Q: The target is an LprI family lysozyme inhibitor from Bacillaceae, possibly a single domain of it: MERSLVEFEKALENGTTVEMKQAQGDIFTRWDNMLNEIYQVLEEQLSPRDMDKLREEQRNWIKYRDETAKEAASKYEGGTMESLEYISTQAGLTKERCYELVEGYME
The starting nanobody, numbered sequentially along its chain, is: QVQLQESGGGLVQPGGSLRLSCAASGDYFRFPLKGWYRQSPGKQRELVATIRPLGITDHVYSVKGRFTISRENAKNAWYLQMNSLKPEDTGVYYCHAKAYNGEESWGQGTQVTVSS

The two are predicted to dock like this:
């Protein structure tokens, strides 16, 4: 059972660090699901060559996302905010990637 | 592969304005991390401003409030609007783009000179 983004944003407004991390994790999951849906559409629309390029680009983007989230979280090393910053950055970058693919590959 | 070309530099009096343009040819969307750098005489090249794919911008403190980076994806271009120019802004300005695999592309640079 998935929560709406409105419910998760409400938890962020009222929550502790644990609740904030859970809400950001749910936001990440919803954007990750959206990214997978966009990717499936692109597999149907792109030439095999262009799709191969996109697959490689996506692998590089995943590495970039996770490294960037780790770097952002390191600002809180040894604190309670480290994992929150990590998942929050992953969620934001995943949202950004969805918009990039739509603008770059779709009309 | 993306090739970058700057334009819009020149000589301007203190307090004046310039708008720099970066035109990209090639794989514009493969290089989503865009920015501007500058190199003043006798100094190292330094970051001036960045713009992320969602349009979030960041500017170095010395230019904040005076310079604005912007982007026009339909034209494969991004810009640096420079207002309230000071002599210390004098230098060669470079547009810069970076891919997720770390590959970078640089323009050849455009001279900005602010003199009384």
């Amino acid at each position: 059972m998935e929560r709406s983004l409105v419910e998760f944003e409400k938890a962020l407004e009222n929550g502790t660090t644990v609740e904030m991390k859970q809400a950001q994790g749910d936001i990440f999951t919803r954007w990750d699901n959206m990214l997978n849906e966009i990717y499936q559409v692109l597999e149907e629309q792109l030439s095999p060559r262009d799709m191969d390029k996109l697959r490689e680009e996506q692998r590089n983007w995943i590495k970039y996302r996770d490294e960037t989230a780790k770097e952002a979280a390191s600002k809180y090393e040894g604190g309670t905010m480290e994992s929150l910053e990590y998942i929050s950055t992953q969620a934001g970058l995943t949202k950004e990637r969805c918009y990039e693919l739509v603008e770059g590959y779709m009309e | 592969q993306v090739q970058l070309q700057e334009s819009g530099g020149g000589l301007v009096q203190p307090g004046g304005s310039l708008r720099l343009s970066c035109a990209a040819s090639g794989d514009y969307f493969r290089f989503p991390l865009k920015g501007w750098y500058r190199q003043s005489p006798g100094k190292q090249r330094e970051l001036v401003a960045t713009i992320r794919p969602l349009g979030i911008t960041d500017h170095v403190y010395s230019v904040k409030g005076r310079f604005t980076i912007s982007r026009e994806n339909a034209k494969n271009a991004w810009y640096l609007q420079m207002n309230s120019l000071k002599p210390e802004d004098t230098g060669v300005y470079y547009c810069h783009a970076k891919a997720y695999n770390g590959e970078e592309s640089w323009g050849q640079g455009t001279q900005v000179t602010v003199s009384s």

A: All structures and binding outcomes here are computed predictions, not experimental measurements.

Q: What does P to V at position 32 in the binder's CDR1 do?

A: The proline only grazes the target's E100. With valine, predicted affinity falls. The binder shifts and V32 settles against the target's Y64. A few contacts form, including a salt bridge from binder D27 to target K53, but binder L33 and R52 lose their contacts with Y64. The proline may matter mainly for holding the loop's shape.

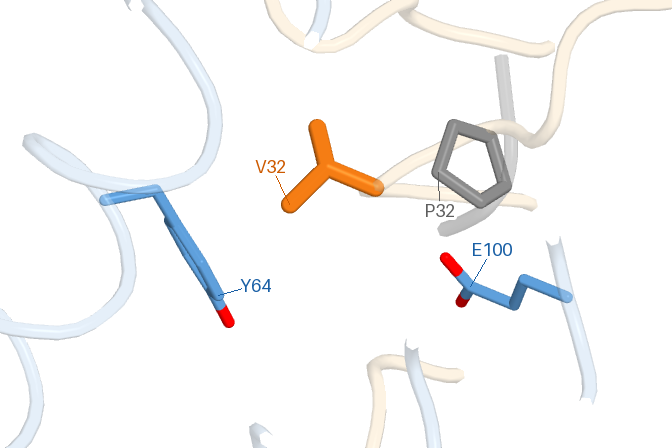
P to V at binder position 32 near target Y64 and E100, with the old side chain gray, the new one orange and target residues blue. Dashes in these pictures mark polar contacts in a single prediction; some don't hold up in repeat predictions, and the text doesn't count them.

Q: And Y to W at position 100 in the binder's CDR3?

A: The tyrosine lies against the target's N60, W61, Y64 and E100, and hydrogen-bonds to E100. Tryptophan is expected to reduce affinity sharply. No reliable pose emerges, so there are no new contacts to describe. The larger ring may not fit, and it lacks the tyrosine's hydroxyl.

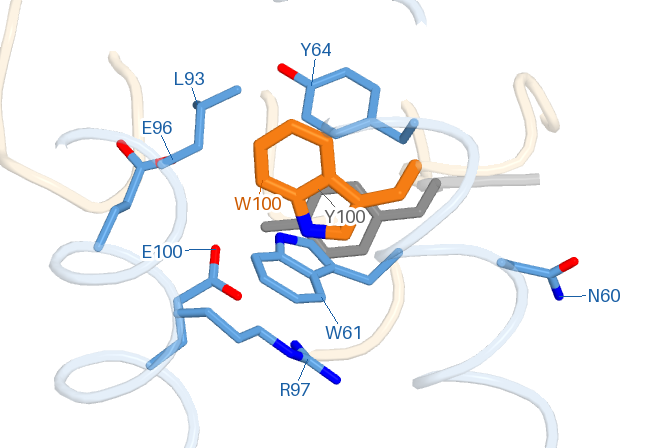
Y to W at binder position 100, overlaid on the earlier pose near target N60, W61, Y64 and E100.

Q: What about R to K at binder position 30?

A: This CDR1 arginine makes only glancing contact with the target's E57. Predicted affinity falls with the mutation. Lysine keeps the positive charge and brushes E57 just as lightly, so the contacts do not explain the drop.

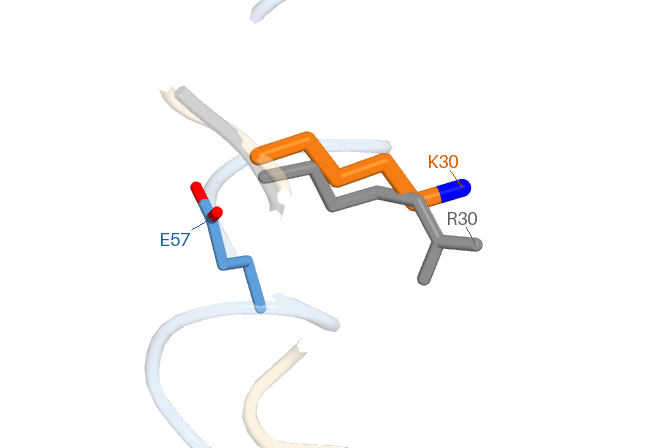
R to K at binder position 30 beside target E57.

Q: How does Y to H at binder position 100 fare?

A: It replaces the ring that spans target N60, W61, Y64 and E100, and is expected to reduce affinity. Histidine still meets W61 and Y64 and hydrogen-bonds to E100, while binder P32 gains contact with E100. It no longer packs against N60, however, which suggests that the smaller ring fills the site less well.

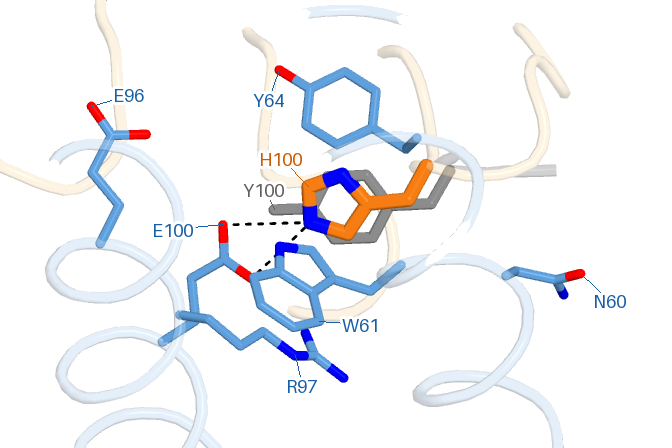
Y to H at binder position 100 among target N60, W61, Y64 and E100.

Q: What happens with P to R at binder position 32?

A: The proline has just its faint contact with target E100. Predicted affinity falls steeply, and the variant cannot be placed with confidence. A nearby glutamate might seem to invite arginine, but as with valine, losing the rigid proline probably unsettles CDR1. The long side chain may also lack room.

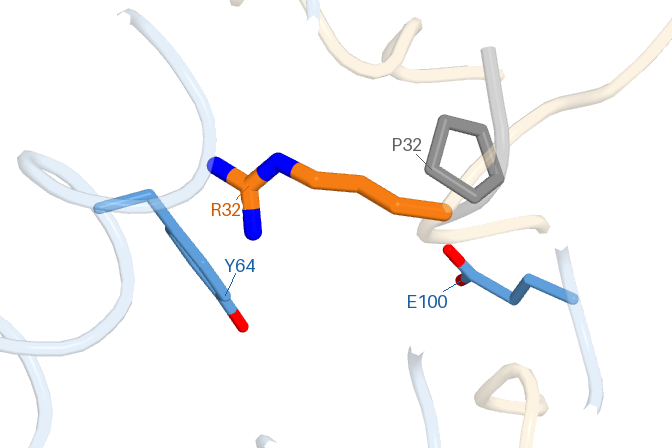
P to R at binder position 32, overlaid on the earlier pose near target Y64 and E100.

Q: And N to S at position 101 in the binder's CDR3?

A: The asparagine rests against the target's N60. Predicted affinity rises, and this variant becomes the incumbent. Serine hardly reaches N60, but binder P32 now packs against target E100. A smaller side chain may let the loops seat more closely, though the contacts give only a hint of that.

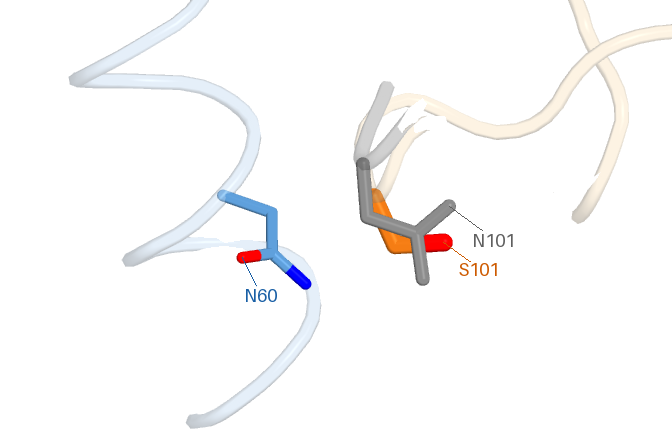
N to S at binder position 101 beside target N60.

Q: What if R to K at binder position 52 is combined with Y to F at position 100?

A: In the incumbent, R52 of CDR2 hydrogen-bonds to target Y64 and lies against E96, forming a salt bridge with it. Binder Y100 keeps its earlier contacts and also touches target R97. Together the mutations are expected to reduce affinity greatly, leaving no dependable pose. Lysine offers fewer hydrogen-bond donors than arginine and phenylalanine has no hydroxyl, but the loss cannot be assigned to either alone.

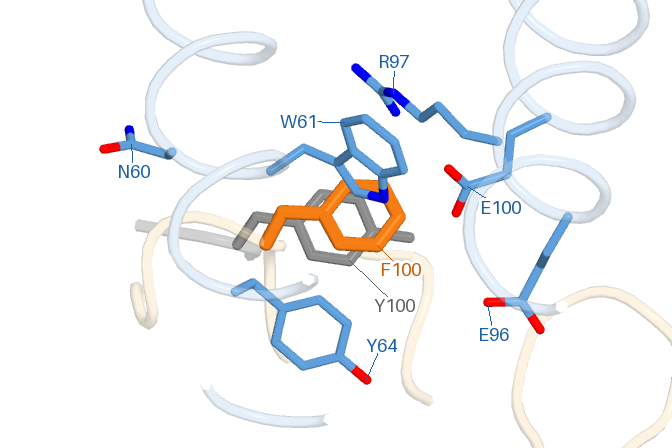
Y to F at binder position 100, from the double variant, overlaid on the earlier pose near target W61, Y64, R97 and E100.

Q: What does R to Y at binder position 52 do by itself?

A: The arginine links target Y64 and E96, and without it predicted affinity falls a long way. Tyrosine packs against Y64 but keeps neither the hydrogen bond nor the salt bridge. The binder shifts, its L33 leaves Y64, and its R30 comes close to the like-charged target K53. The arginine seems to anchor the pose in a way a neutral ring cannot.

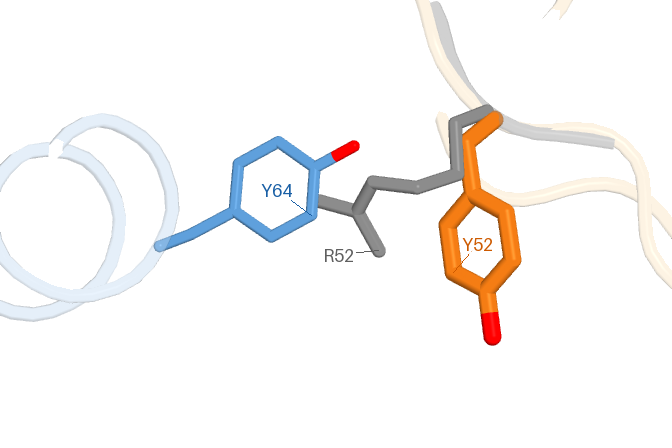
R to Y at binder position 52 beside target Y64, with the old binder overlaid on the new pose.

Q: How about P to T at position 53 together with D to N at position 58, both in the binder's CDR2?

A: P53 sits against target E96 and E100, while D58 has no lasting contact with the target. The pair is expected to enhance affinity, and both mutations join the incumbent. T53 keeps the packing and adds a backbone hydrogen bond to E96 and another hydrogen bond to E100. Unlike proline, threonine has a backbone NH and a hydroxyl to offer these carboxylates. N58 stays clear of the target, but removing a negative charge could also help against an acidic surface, so the credit cannot be divided.

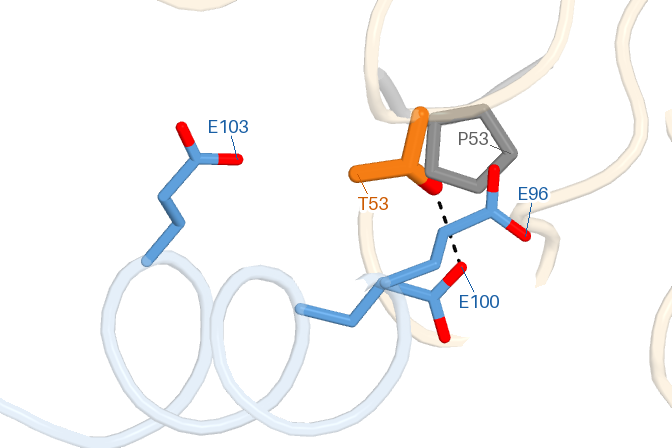
P to T at binder position 53 near target E96, E100 and E103.

Q: And R to S at binder position 30?

A: In the current incumbent, the arginine packs against target K53 and E57, forms a salt bridge with E57 and hydrogen-bonds to Y105. Predicted affinity rises with serine, making this the new incumbent. S30 hydrogen-bonds to both K53 and E57, and binder D27 gains a salt bridge with K53. Removing a long, positive side chain plausibly makes that lysine easier to approach. This fits the earlier result with lysine at position 30, which retains both length and charge.

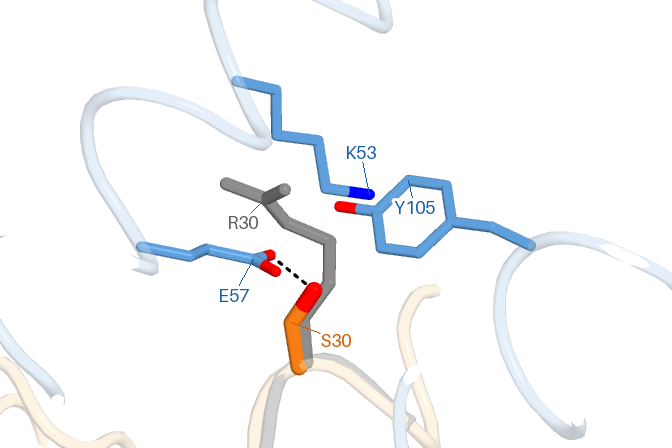
R to S at binder position 30 near target K53, E57 and Y105.

Q: What comes of T to N at binder position 53 along with Y to V at position 100?

A: T53 hydrogen-bonds to target E96 and E100, and binder Y100 contacts target N60, W61, Y64, R97 and E100. Predicted affinity falls drastically, with no trustworthy pose. Valine is probably too short to stand in for the ring, but asparagine may contribute too, and this variant does not separate them.

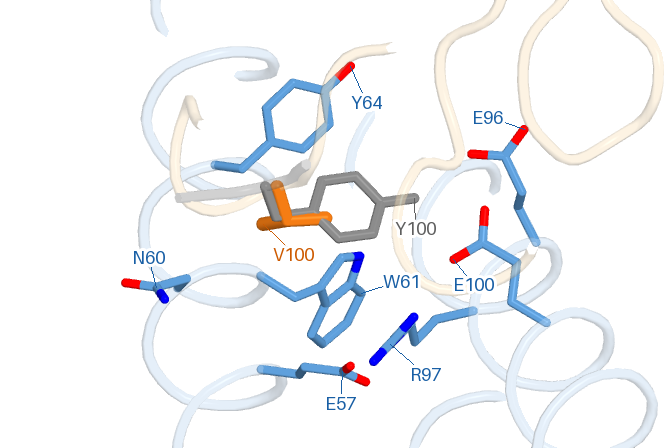
Y to V at binder position 100, from the double variant, overlaid on the earlier pose near target N60, W61, Y64 and E100.

Q: What about T to S at binder position 53?

A: The threonine packs against and hydrogen-bonds to target E96 and E100. Predicted affinity is essentially unchanged, so the incumbent keeps T53. Serine preserves all those contacts. Elsewhere, binder N73 gains packing with target E103 and binder P32 loses it with E100. The backbone NH and hydroxyl appear to matter more than threonine's methyl group.

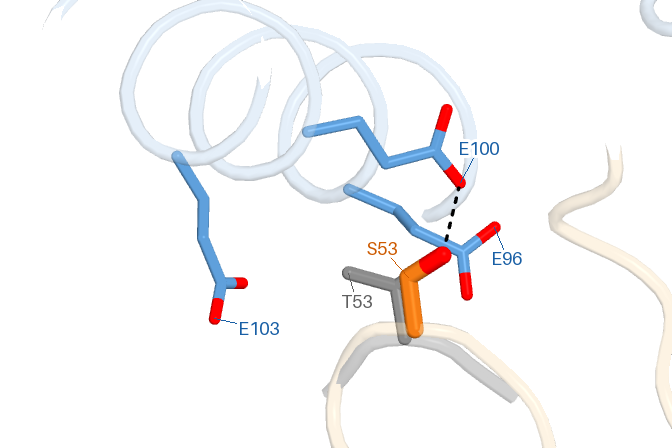
T to S at binder position 53 near target E96, E100 and E103.

Q: How does R to E at binder position 52 turn out?

A: It removes the arginine that bonds to target Y64 and E96, and is expected to reduce affinity severely. The variant has no convincing placement on the target. Glutamate would face E96 with a like charge, probably turning attraction into repulsion.

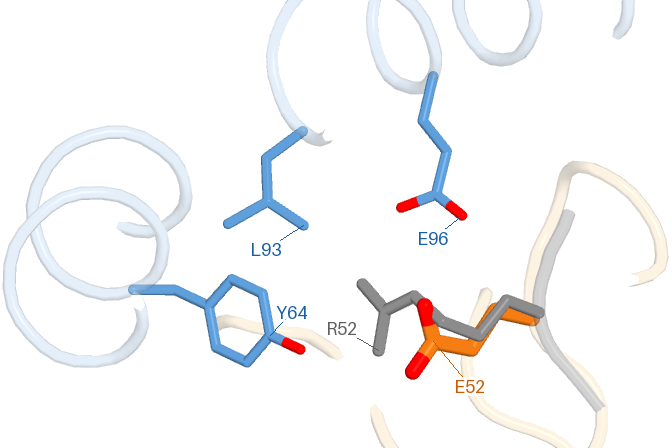
R to E at binder position 52, overlaid on the earlier pose near target Y64, L93 and E96.

Q: And Y to K at binder position 100?

A: The tyrosine lies among target N60, W61, Y64, R97 and E100. Lysine brings a large fall in predicted affinity, and the pose becomes uncertain. It could in principle pair with E100, but a flexible, charged chain is probably a poor substitute for a flat ring against W61 and Y64.

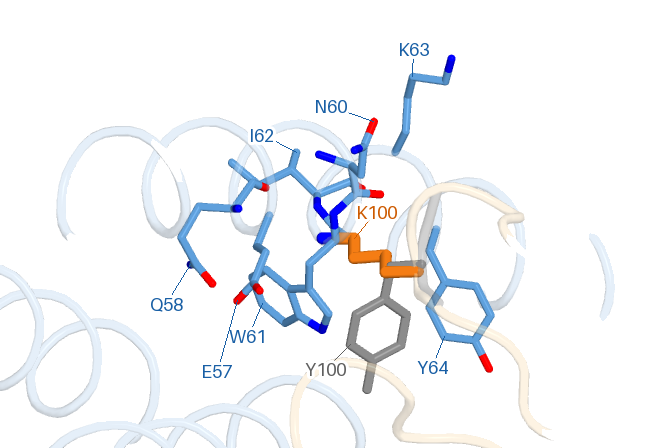
Y to K at binder position 100, overlaid on the earlier pose near target N60, W61 and Y64.

Q: What does S to P at binder position 30 do?

A: The serine hydrogen-bonds to target K53 and E57. Proline is expected to reduce affinity by a wide margin. Both bonds disappear, the binder shifts, and P30 lands against target E100. Binder F29 comes away from target E103 and G104, and binder P32 from E100. Proline cannot donate a hydrogen bond, and its constrained backbone likely reshapes the loop.

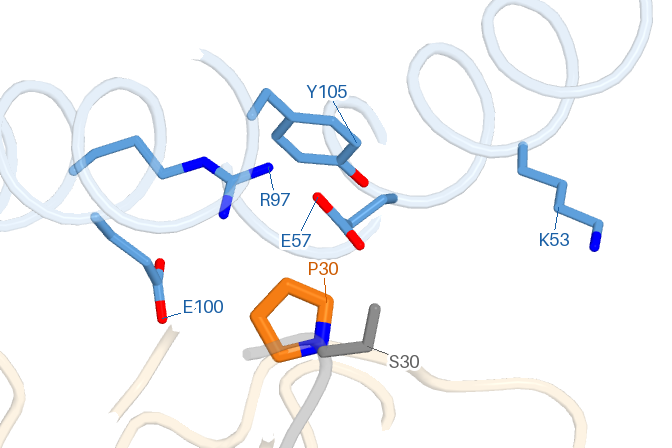
S to P at binder position 30 near target K53, E57 and E100.

Q: What about Y to D at binder position 100?

A: The tyrosine's ring meets target N60, W61, Y64 and R97, and it hydrogen-bonds to E100. Predicted affinity falls heavily, and no credible pose remains. Aspartate would leave much of the site empty and bring a negative charge near the target's E96 and E100.

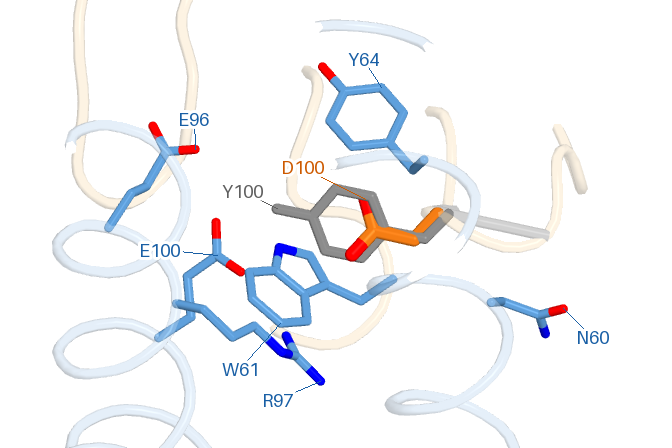
Y to D at binder position 100, overlaid on the earlier pose near target W61, Y64, E96 and E100.

Q: Which design is best overall?

A: It is the incumbent carrying R to S at position 30, P to T at 53, D to N at 58 and N to S at 101. Its predicted affinity is far above that of the start, and its interface is modelled with confidence.
Its sequence is: QVQLQESGGGLVQPGGSLRLSCAASGDYFSFPLKGWYRQSPGKQRELVATIRTLGITNHVYSVKGRFTISRENAKNAWYLQMNSLKPEDTGVYYCHAKAYSGEESWGQGTQVTVSS

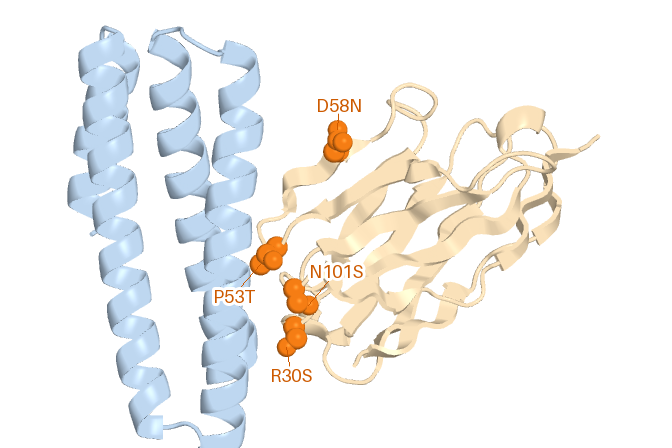
The final complex, with the target pale blue, the binder pale orange and side chains that differ from the start as orange spheres.

Q: What does this target want from a binder?

A: The predictions favor two anchors on its helical surface. One is tyrosine at binder position 100, packed among target N60, W61, Y64 and R97 and hydrogen-bonded to E100. The other is arginine at binder position 52, bridging target Y64 and E96.

Around them, small hydroxyl side chains are favored: threonine or serine at binder position 53 for target E96 and E100, serine at 30 for target K53 and E57, and serine at 101 beside target N60. Proline is preferred at binder position 32. The unmutated supporting contacts are binder D27 with target K53, F29 with E103 and G104, L33 with Y64, L54 with K95, E96 and Y99, and framework N73 with E103.

The predictions argue against replacing either anchor, even with another aromatic ring at binder position 100, and against acidic residues facing target E96 and E100. They also disfavor giving up the binder's proline at 32, or placing proline or a long, positive side chain at 30.